The target is the energy transducer TonB from Geothrix.

Target sequence: MFNSPVQTPPALSTRIGAKALILVTIISSVNCAPQANKPLIEEPSKMTATINRPSILSFTPIPDIHRKEGAPKITGYAVIKLIVDSDGNPTELKPISGNPELQPYAMEWIKKVKFHPAKIITSTHPEGIMLGAYVHMKITWGKESNNFDIL

Starting minibinder sequence: MKKKFKLGKFLGEFDKEDKTLTIYDENGKAILKFKKDENNPNVIYAEAGSFEEFTKKDLEDIYNIYQELL

Modelled complex:
């Protein structure tokens, strides 16, 4: 059944908190009045938001790379740091690690990727505010397939 | 362990144990907090008295530092 209270705003303290006891009827139902799942605050108001990291919108296949006709494909990986700008475009690409021979190919491929930018979603901006964000991508040329990851 | 740093007019404090970043104004008042979602690595929660007091550039800088600290 129901137990606790019940109700109360101003000066209240008196409340009820405890006491109240039992007071009857009344209150309660009211209490159950709209009130009060106020999150928290002792400051004017406290807002919450979520932030989503950049993600992939679209990409083209990662091509195999051969030093010469007939040569086996180059394998390995490249890690590239970049900014995904607030329109979802990759910018300011910088090679960080991996096979130096593959780094230029990774950067050329990333230039063709489109992203969903980072986005902070607040109650006053449910559509989100797009943010420019750093991303590290690892592009891997494997023996049988090529792939990528956002780190 | 906690790392403290300066970011423009703000001061930041990152707690590595619970993966939270707190931003303070020049008077030492906490004005923004970030915390990583435990289950979804692509989601970060934020709290502030108002997000309107931060420019887009402020939010970008704070977000990117948080990602680097994680």
């Amino acid at each position: 059944m129901f137990n606790s209270p019940v109700q109360t705003p101003p000066a209240l303290s008196t409340r009820i908190g405890a006491k109240a006891l039992i007071l009857v009827t009344i209150i309660s139902s009211v209490n159950c009045a709209p009130q009060a799942n106020k999150p928290l605050i002792e400051e004017p108001s406290k807002m919450t938001a979520t932030i989503n990291r950049p993600s992939i919108l679209s990409f083209t296949p990662i091509p195999d790379i051969h030093r010469k006709e007939g040569a086996p494909k180059i394998t390995g990986y490249a890690v590239i740091k970049l900014i995904v700008d607030s329109d979802g475009n990759p910018t300011e690409l910088k090679p960080i690690s991996g096979n130096p021979e593959l780094q230029p190919y990774a950067m050329e491929w990333i230039k063709k990727v489109k992203f969903h930018p980072a986005k902070i979603i607040t109650s006053t901006h449910p559509e989100g505010i797009m943010l420019g964000a750093y991303v590290h991508m690892k592009i891997t040329w494997g023996k049988e397939s090529n792939n990528f990851d956002i780190l | 362990m906690k790392k403290k740093f300066k970011l423009g007019k703000f001061l930041g404090e990152f707690d590595k144990e619970d993966k939270t970043l707190t931003i303070y104004d020049e008077n030492g008042k906490a004005i923004l907090k970030f915390k990583k979602d435990e289950n979804n690595p692509n989601v970060i929660y934020a709290e502030a008295g108002s997000f309107e007091e931060f420019t887009k550039k402020d939010l970008e800088d704070i977000y990117n530092i948080y990602q680097e600290l994680l």

All structures and outcomes described here come from computation, and none has been measured.

## Variant 1: K56E

Binder Lys56, in the helix, hydrogen-bonds to target Ser86. Reversing its charge with K56E is predicted to impair binding severely. The binder shifts and Glu56 rests against target Ile129. Loss of the Ser86 bond is a likely cause.

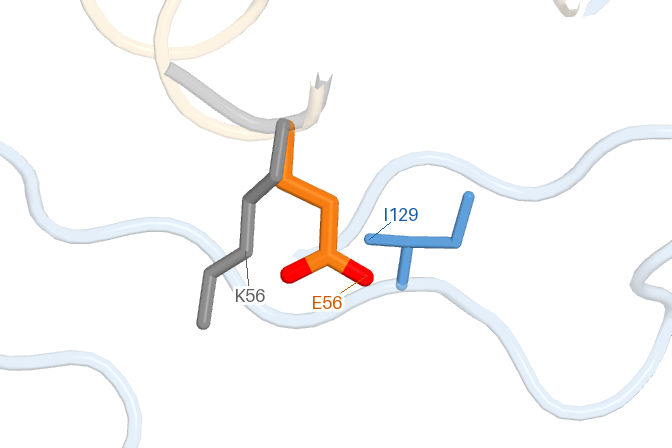
K56E beside target Ile129, with the old side chain gray, the new one orange and target residues blue. The close-ups each come from a single predicted structure, whose polar contacts are dashed; some don't hold up in repeat predictions, and the text doesn't count them.

## Variant 2: Q67W

Q67W replaces a helix glutamine that only grazes target Arg53. Predicted binding is essentially unchanged. The tryptophan lies against Arg53 in a shifted pose, but this packing apparently brings no net benefit.

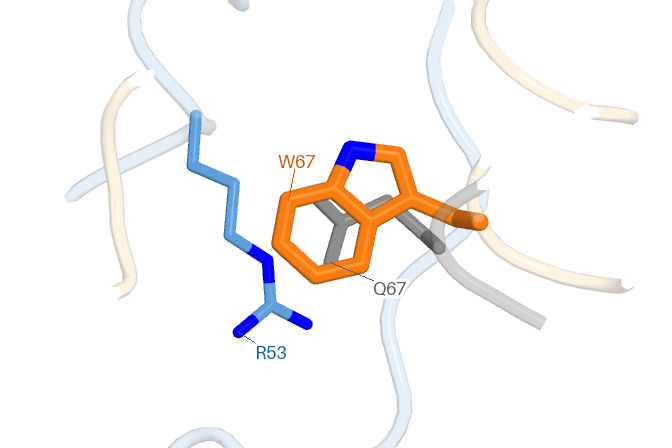
Q67W with target Arg53.

## Variant 3: E60S

Glu60 in the binder helix contacts target Leu131 and Gly132 and hydrogen-bonds to the Gly132 backbone. The E60S variant is predicted to bind more weakly. Serine keeps the bond but loses the packing, and binder Tyr63 leaves target Ala118, suggesting that glutamate's length matters.

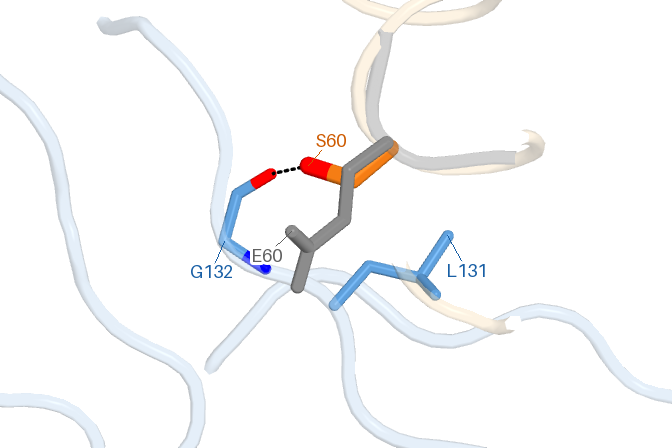
E60S with target Leu131 and Gly132.

## Variant 4: A48M

Ala48, in the binder's fifth strand, pairs backbone to backbone with target Met47. A48M is predicted to destabilize the complex greatly. Methionine keeps the pairing and adds packing against Met47, but binder Phe51 loses target Thr48 and Ala49, and binder Glu52 loses its bond to target Thr124. The extra bulk probably displaces the neighboring binder loop.

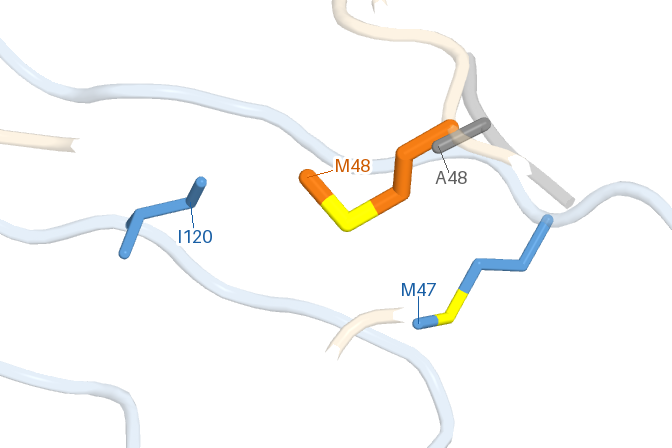
A48M with target Met47 and Ile120.

## Variant 5: I65S

I65S puts a small polar residue in place of a helix isoleucine that has no lasting target contact. The variant is predicted to bind more tightly and becomes the template. Ser65 makes no lasting contact either, but the pose shifts, and binder Gln67 and the backbone of binder Pro41 gain hydrogen bonds to target Arg53. The benefit therefore seems indirect.

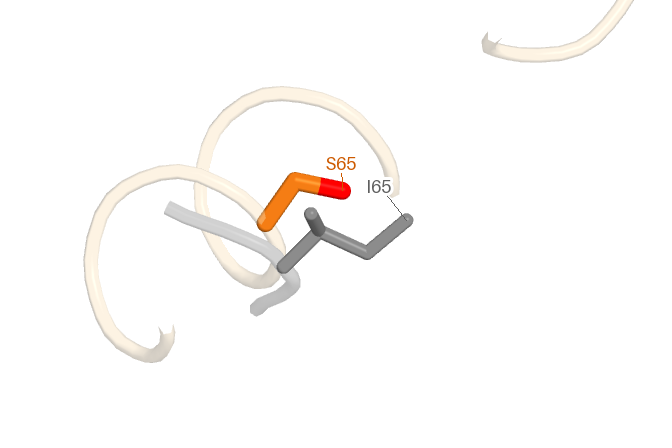
I65S, with no target residue near enough to show.

## Variant 6: N42F

Binder loop residue Asn42 shares a main-chain hydrogen bond with target Arg53. With N42F, the design is less likely to bind, by the model. Phenylalanine retains the bond and contacts target Leu12 and Arg53, but binder Gln67 loses its bond to Arg53, which may outweigh the added packing.

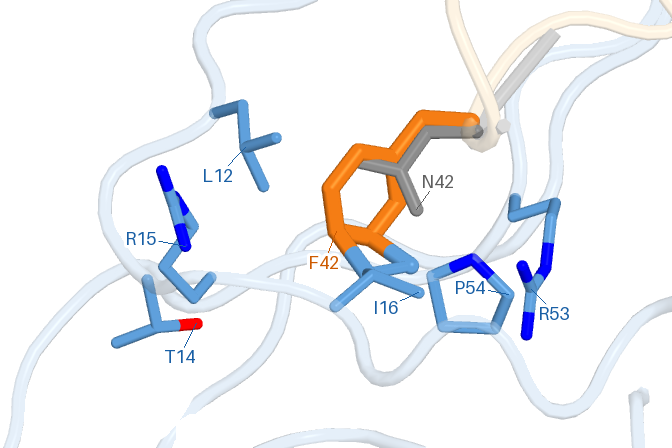
N42F with nearby target residues, including Leu12, Arg53 and Pro54.

## Variant 7: A46S

A46S adds a hydroxyl to a fifth-strand alanine whose backbone pairs with target Ala49. The model predicts much weaker binding. The binder adopts a different pose, with Ser46 paired to target Met47 instead. A polar group may be poorly tolerated where the two strands meet, upsetting their alignment.

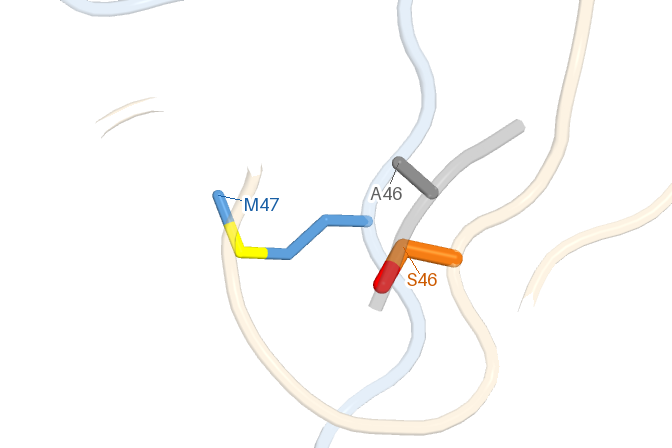
A46S with target Met47.

## Variant 8: L59M

Leu59 in the binder helix sits against target Leu131. L59M is predicted to impair binding sharply. In the shifted pose, methionine only brushes target Ile120 and Leu131. Hydrophobicity alone seems insufficient, and leucine's branched shape probably fits this patch better.

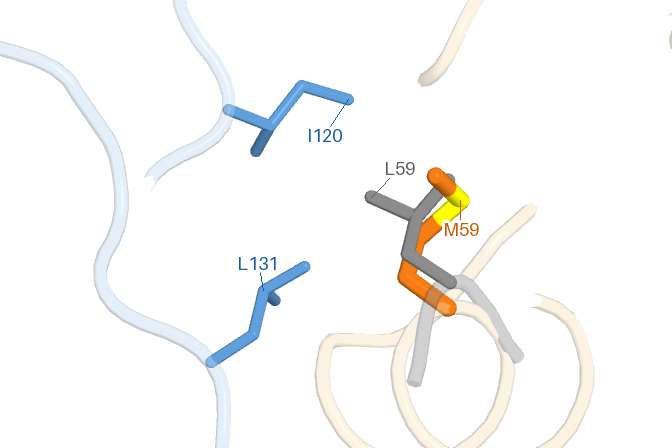
L59M with target Ile120 and Leu131.

## Variant 9: N42Y

N42Y places tyrosine at the loop asparagine whose backbone bonds to target Arg53. This substitution is predicted to destabilize the complex. Tyr42 keeps the bond and leans on Arg53, while binder Gln67 again loses its hydrogen bond. Both aromatic rings may disturb how the arginine meets the binder helix.

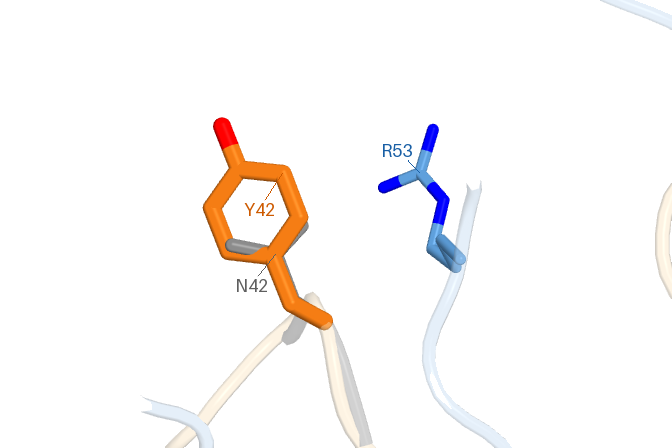
N42Y with target Arg53.

## Variant 10: A48V

A48V introduces a branched side chain at the strand alanine paired with target Met47. The variant is far less likely to bind, by the model. Valine keeps the pairing and contacts Met47, but binder Phe51, Leu59 and Gln67 lose their interactions with target Thr48, Leu131 and Arg53, respectively. As with methionine, added bulk appears to unseat the wider interface.

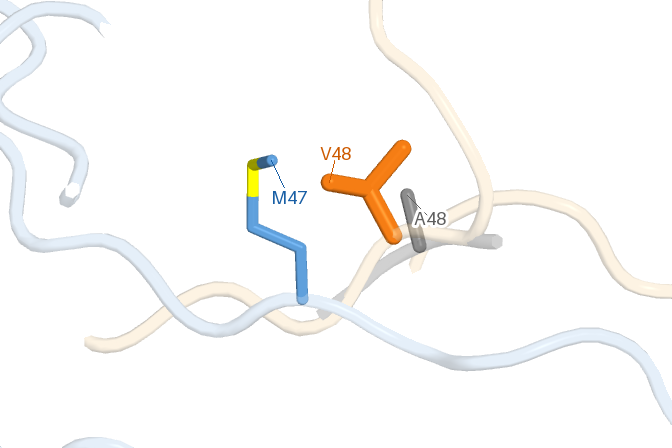
A48V with target Met47.

## Variant 11: Q67E

In the template, helix residue Gln67 hydrogen-bonds to target Arg53. Q67E is predicted to stabilize the complex and joins I65S in the template. Glu67 forms a salt bridge with Arg53, and binder Ile44 gains packing against the same arginine. Charge pairing plausibly offers more than the neutral bond, although the new packing may also contribute.

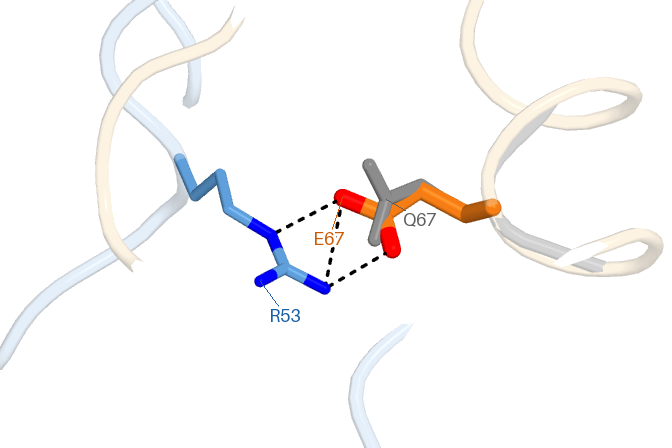
Q67E with target Arg53.

## Variant 12: E13D

E13D shortens a glutamate in the binder's second strand that makes no persistent target contact. Predicted binding stays about level with the template. Aspartate also remains unengaged, which probably explains the lack of effect.

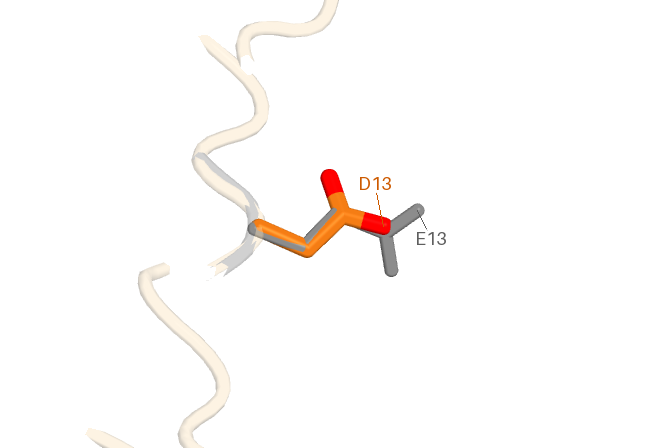
E13D, with no target residue close enough to draw.

## Variant 13: L59K

L59K puts a positive charge in place of the helix leucine that contacts target Leu131. The variant is predicted to bind much more weakly. Lysine reaches target Ile120 and Leu131, but binder Phe51 loses target Thr48 and Ala49, and binder Tyr63 loses target Ala118. Accommodating a charge beside this nonpolar patch may force the shift.

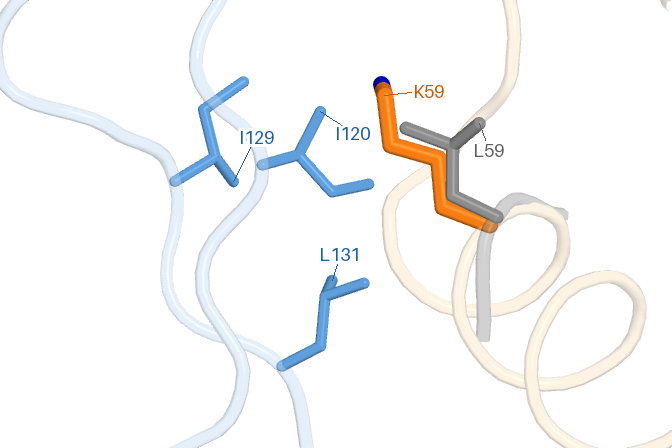
L59K with target Ile120, Ile129 and Leu131.

## Variant 14: P41Y

The backbone of binder loop residue Pro41 hydrogen-bonds to target Arg53. P41Y is predicted to destabilize the complex severely. The binder docks differently, with Tyr41 against target Ile51. Proline's rigidity may be what holds the loop in a shape suited to Arg53.

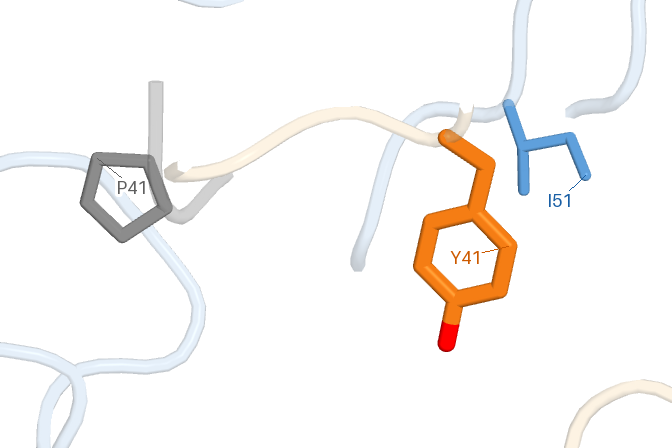
P41Y with target Ile51.

## Variant 15: E67I

E67I replaces the helix glutamate that forms a salt bridge with target Arg53. The variant is predicted to bind about as well as the template, which keeps Glu67. Isoleucine only skims target Arg53 and Tyr134, but binder Glu68 now contacts Tyr134, and the positive charge of binder Lys36 no longer lies near Arg53. These changes may offset the lost bridge.

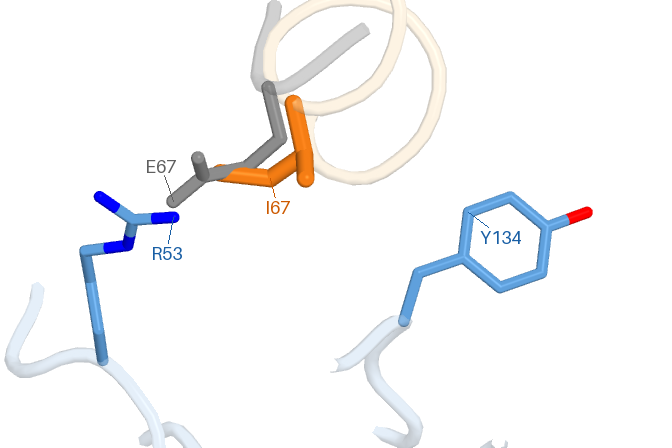
E67I with target Arg53 and Tyr134.

## Variant 16: Y45I

Tyr45, in the template's fifth strand, lightly touches target Ala49 and Thr50. Y45I makes no appreciable difference to predicted binding. Isoleucine has similarly faint contacts with target Thr48, Ala49 and Thr50, suggesting that neither side chain contributes much.

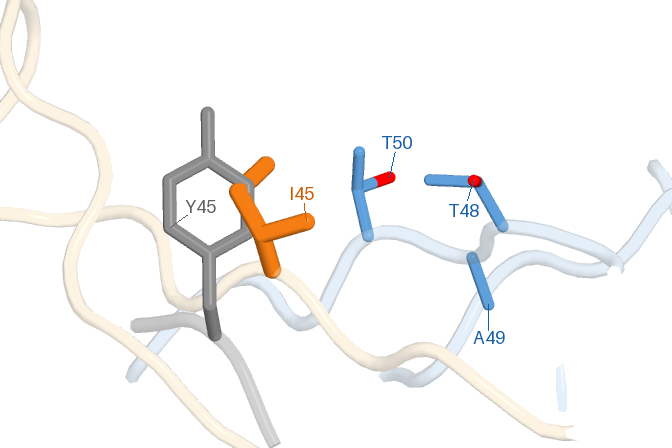
Y45I with target Thr48, Ala49 and Thr50.

## Variant 17: E13Q

E13Q removes the charge from binder Glu13, which has no stable target partner. By the model, binding is about as likely as before. The pose shifts, but Gln13 finds no partner either, so charge here appears unimportant.

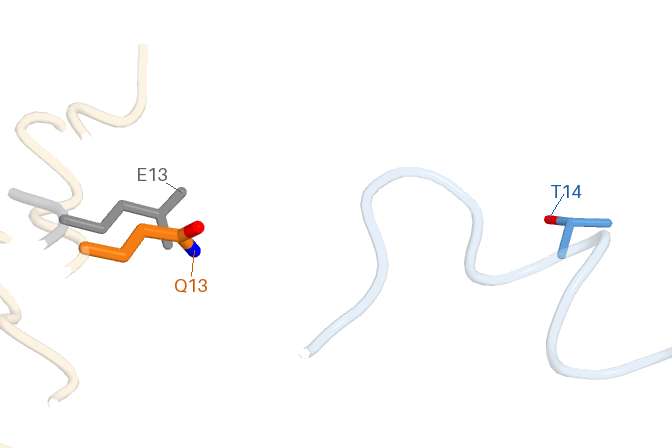
E13Q with target Thr14.

## Variant 18: N27F

Binder Asn27 lies in a loop without sustained target contact. N27F is predicted neither to improve nor to impair binding noticeably. The ring also fails to engage the target, presumably because the position lies outside the interface.

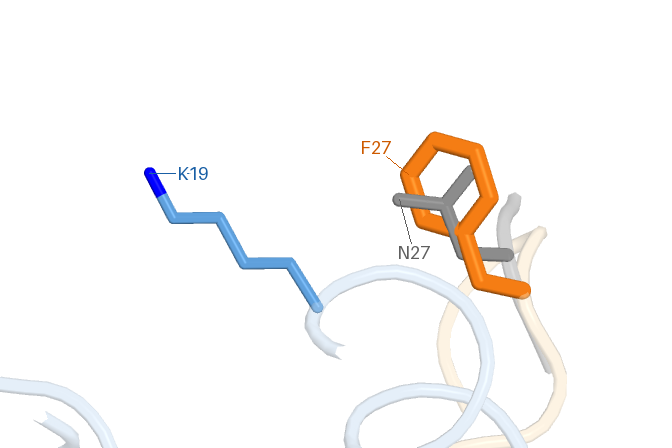
N27F with target Lys19.

## Variant 19: L59Q

L59Q exchanges the helix leucine resting on target Leu131 for a polar, uncharged residue. Far weaker binding is predicted. Glutamine only grazes target Ile129 and Leu131. Binder Ala48 loses its pairing with target Met47, and binder Phe51 loses target Met47 and Thr48, although binder Glu52 gains contacts with target Thr122. With the methionine and lysine results, this suggests that both leucine's shape and its nonpolar character matter.

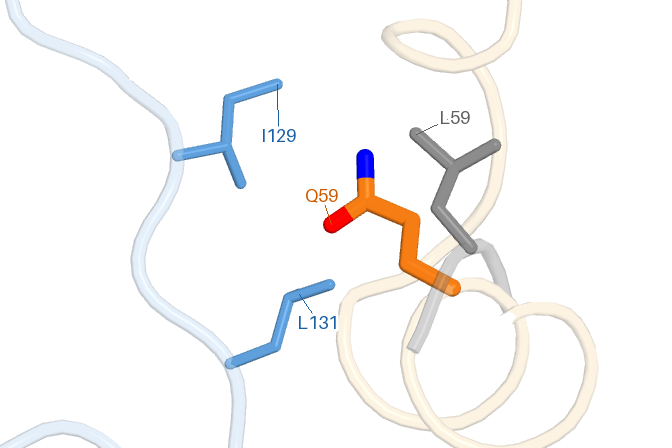
L59Q with target Ile129 and Leu131.

## The best design

The best design carries I65S and Q67E. It is predicted to bind much more tightly than the starting binder, and its interface is modelled with confidence.

Final sequence: MKKKFKLGKFLGEFDKEDKTLTIYDENGKAILKFKKDENNPNVIYAEAGSFEEFTKKDLEDIYNSYEELL

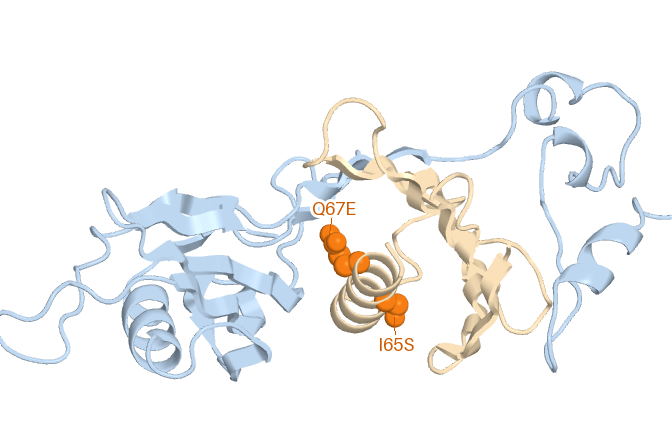
The final complex, with the target pale blue, the binder pale orange and the I65S and Q67E side chains as orange spheres.

## What the predictions favor

The predictions favor a binder strand paired with the target's, in which the backbones of binder Asn42, Ile44, Ala46 and Ala48 bond to target Arg53, Ile51, Ala49 and Met47, respectively. Small, nonpolar alanine is preferred at binder positions 46 and 48, and proline and asparagine at loop positions 41 and 42.

Hydrophobic packing surrounds this pairing. Binder position 59 favors leucine against target Leu131. Binder Phe51 covers target Met47, Thr48, Ala49, Ile120 and Thr122, and binder Tyr63 meets target Ile51, Ala118 and Ala133. Neither aromatic residue is varied, but their contacts erode in several variants predicted to bind more weakly.

Among the binder's polar residues, the model favors Lys56 for target Ser86 and the long Glu60 side chain for target Leu131 and Gly132. Near target Arg53, glutamate at binder position 67 is preferred to glutamine, although isoleucine does about as well, so the salt bridge is not essential. Serine is preferred to isoleucine at binder position 65 despite making no lasting target contact.

The substitutions to avoid in the binder are aromatic rings at 41 or 42, serine at 46, extra bulk at 48, charge reversal at 56, flexible or polar replacements at 59 and a short side chain at 60. In these predictions, a new local contact rarely makes up for disturbing the strand pairing or the packing around it.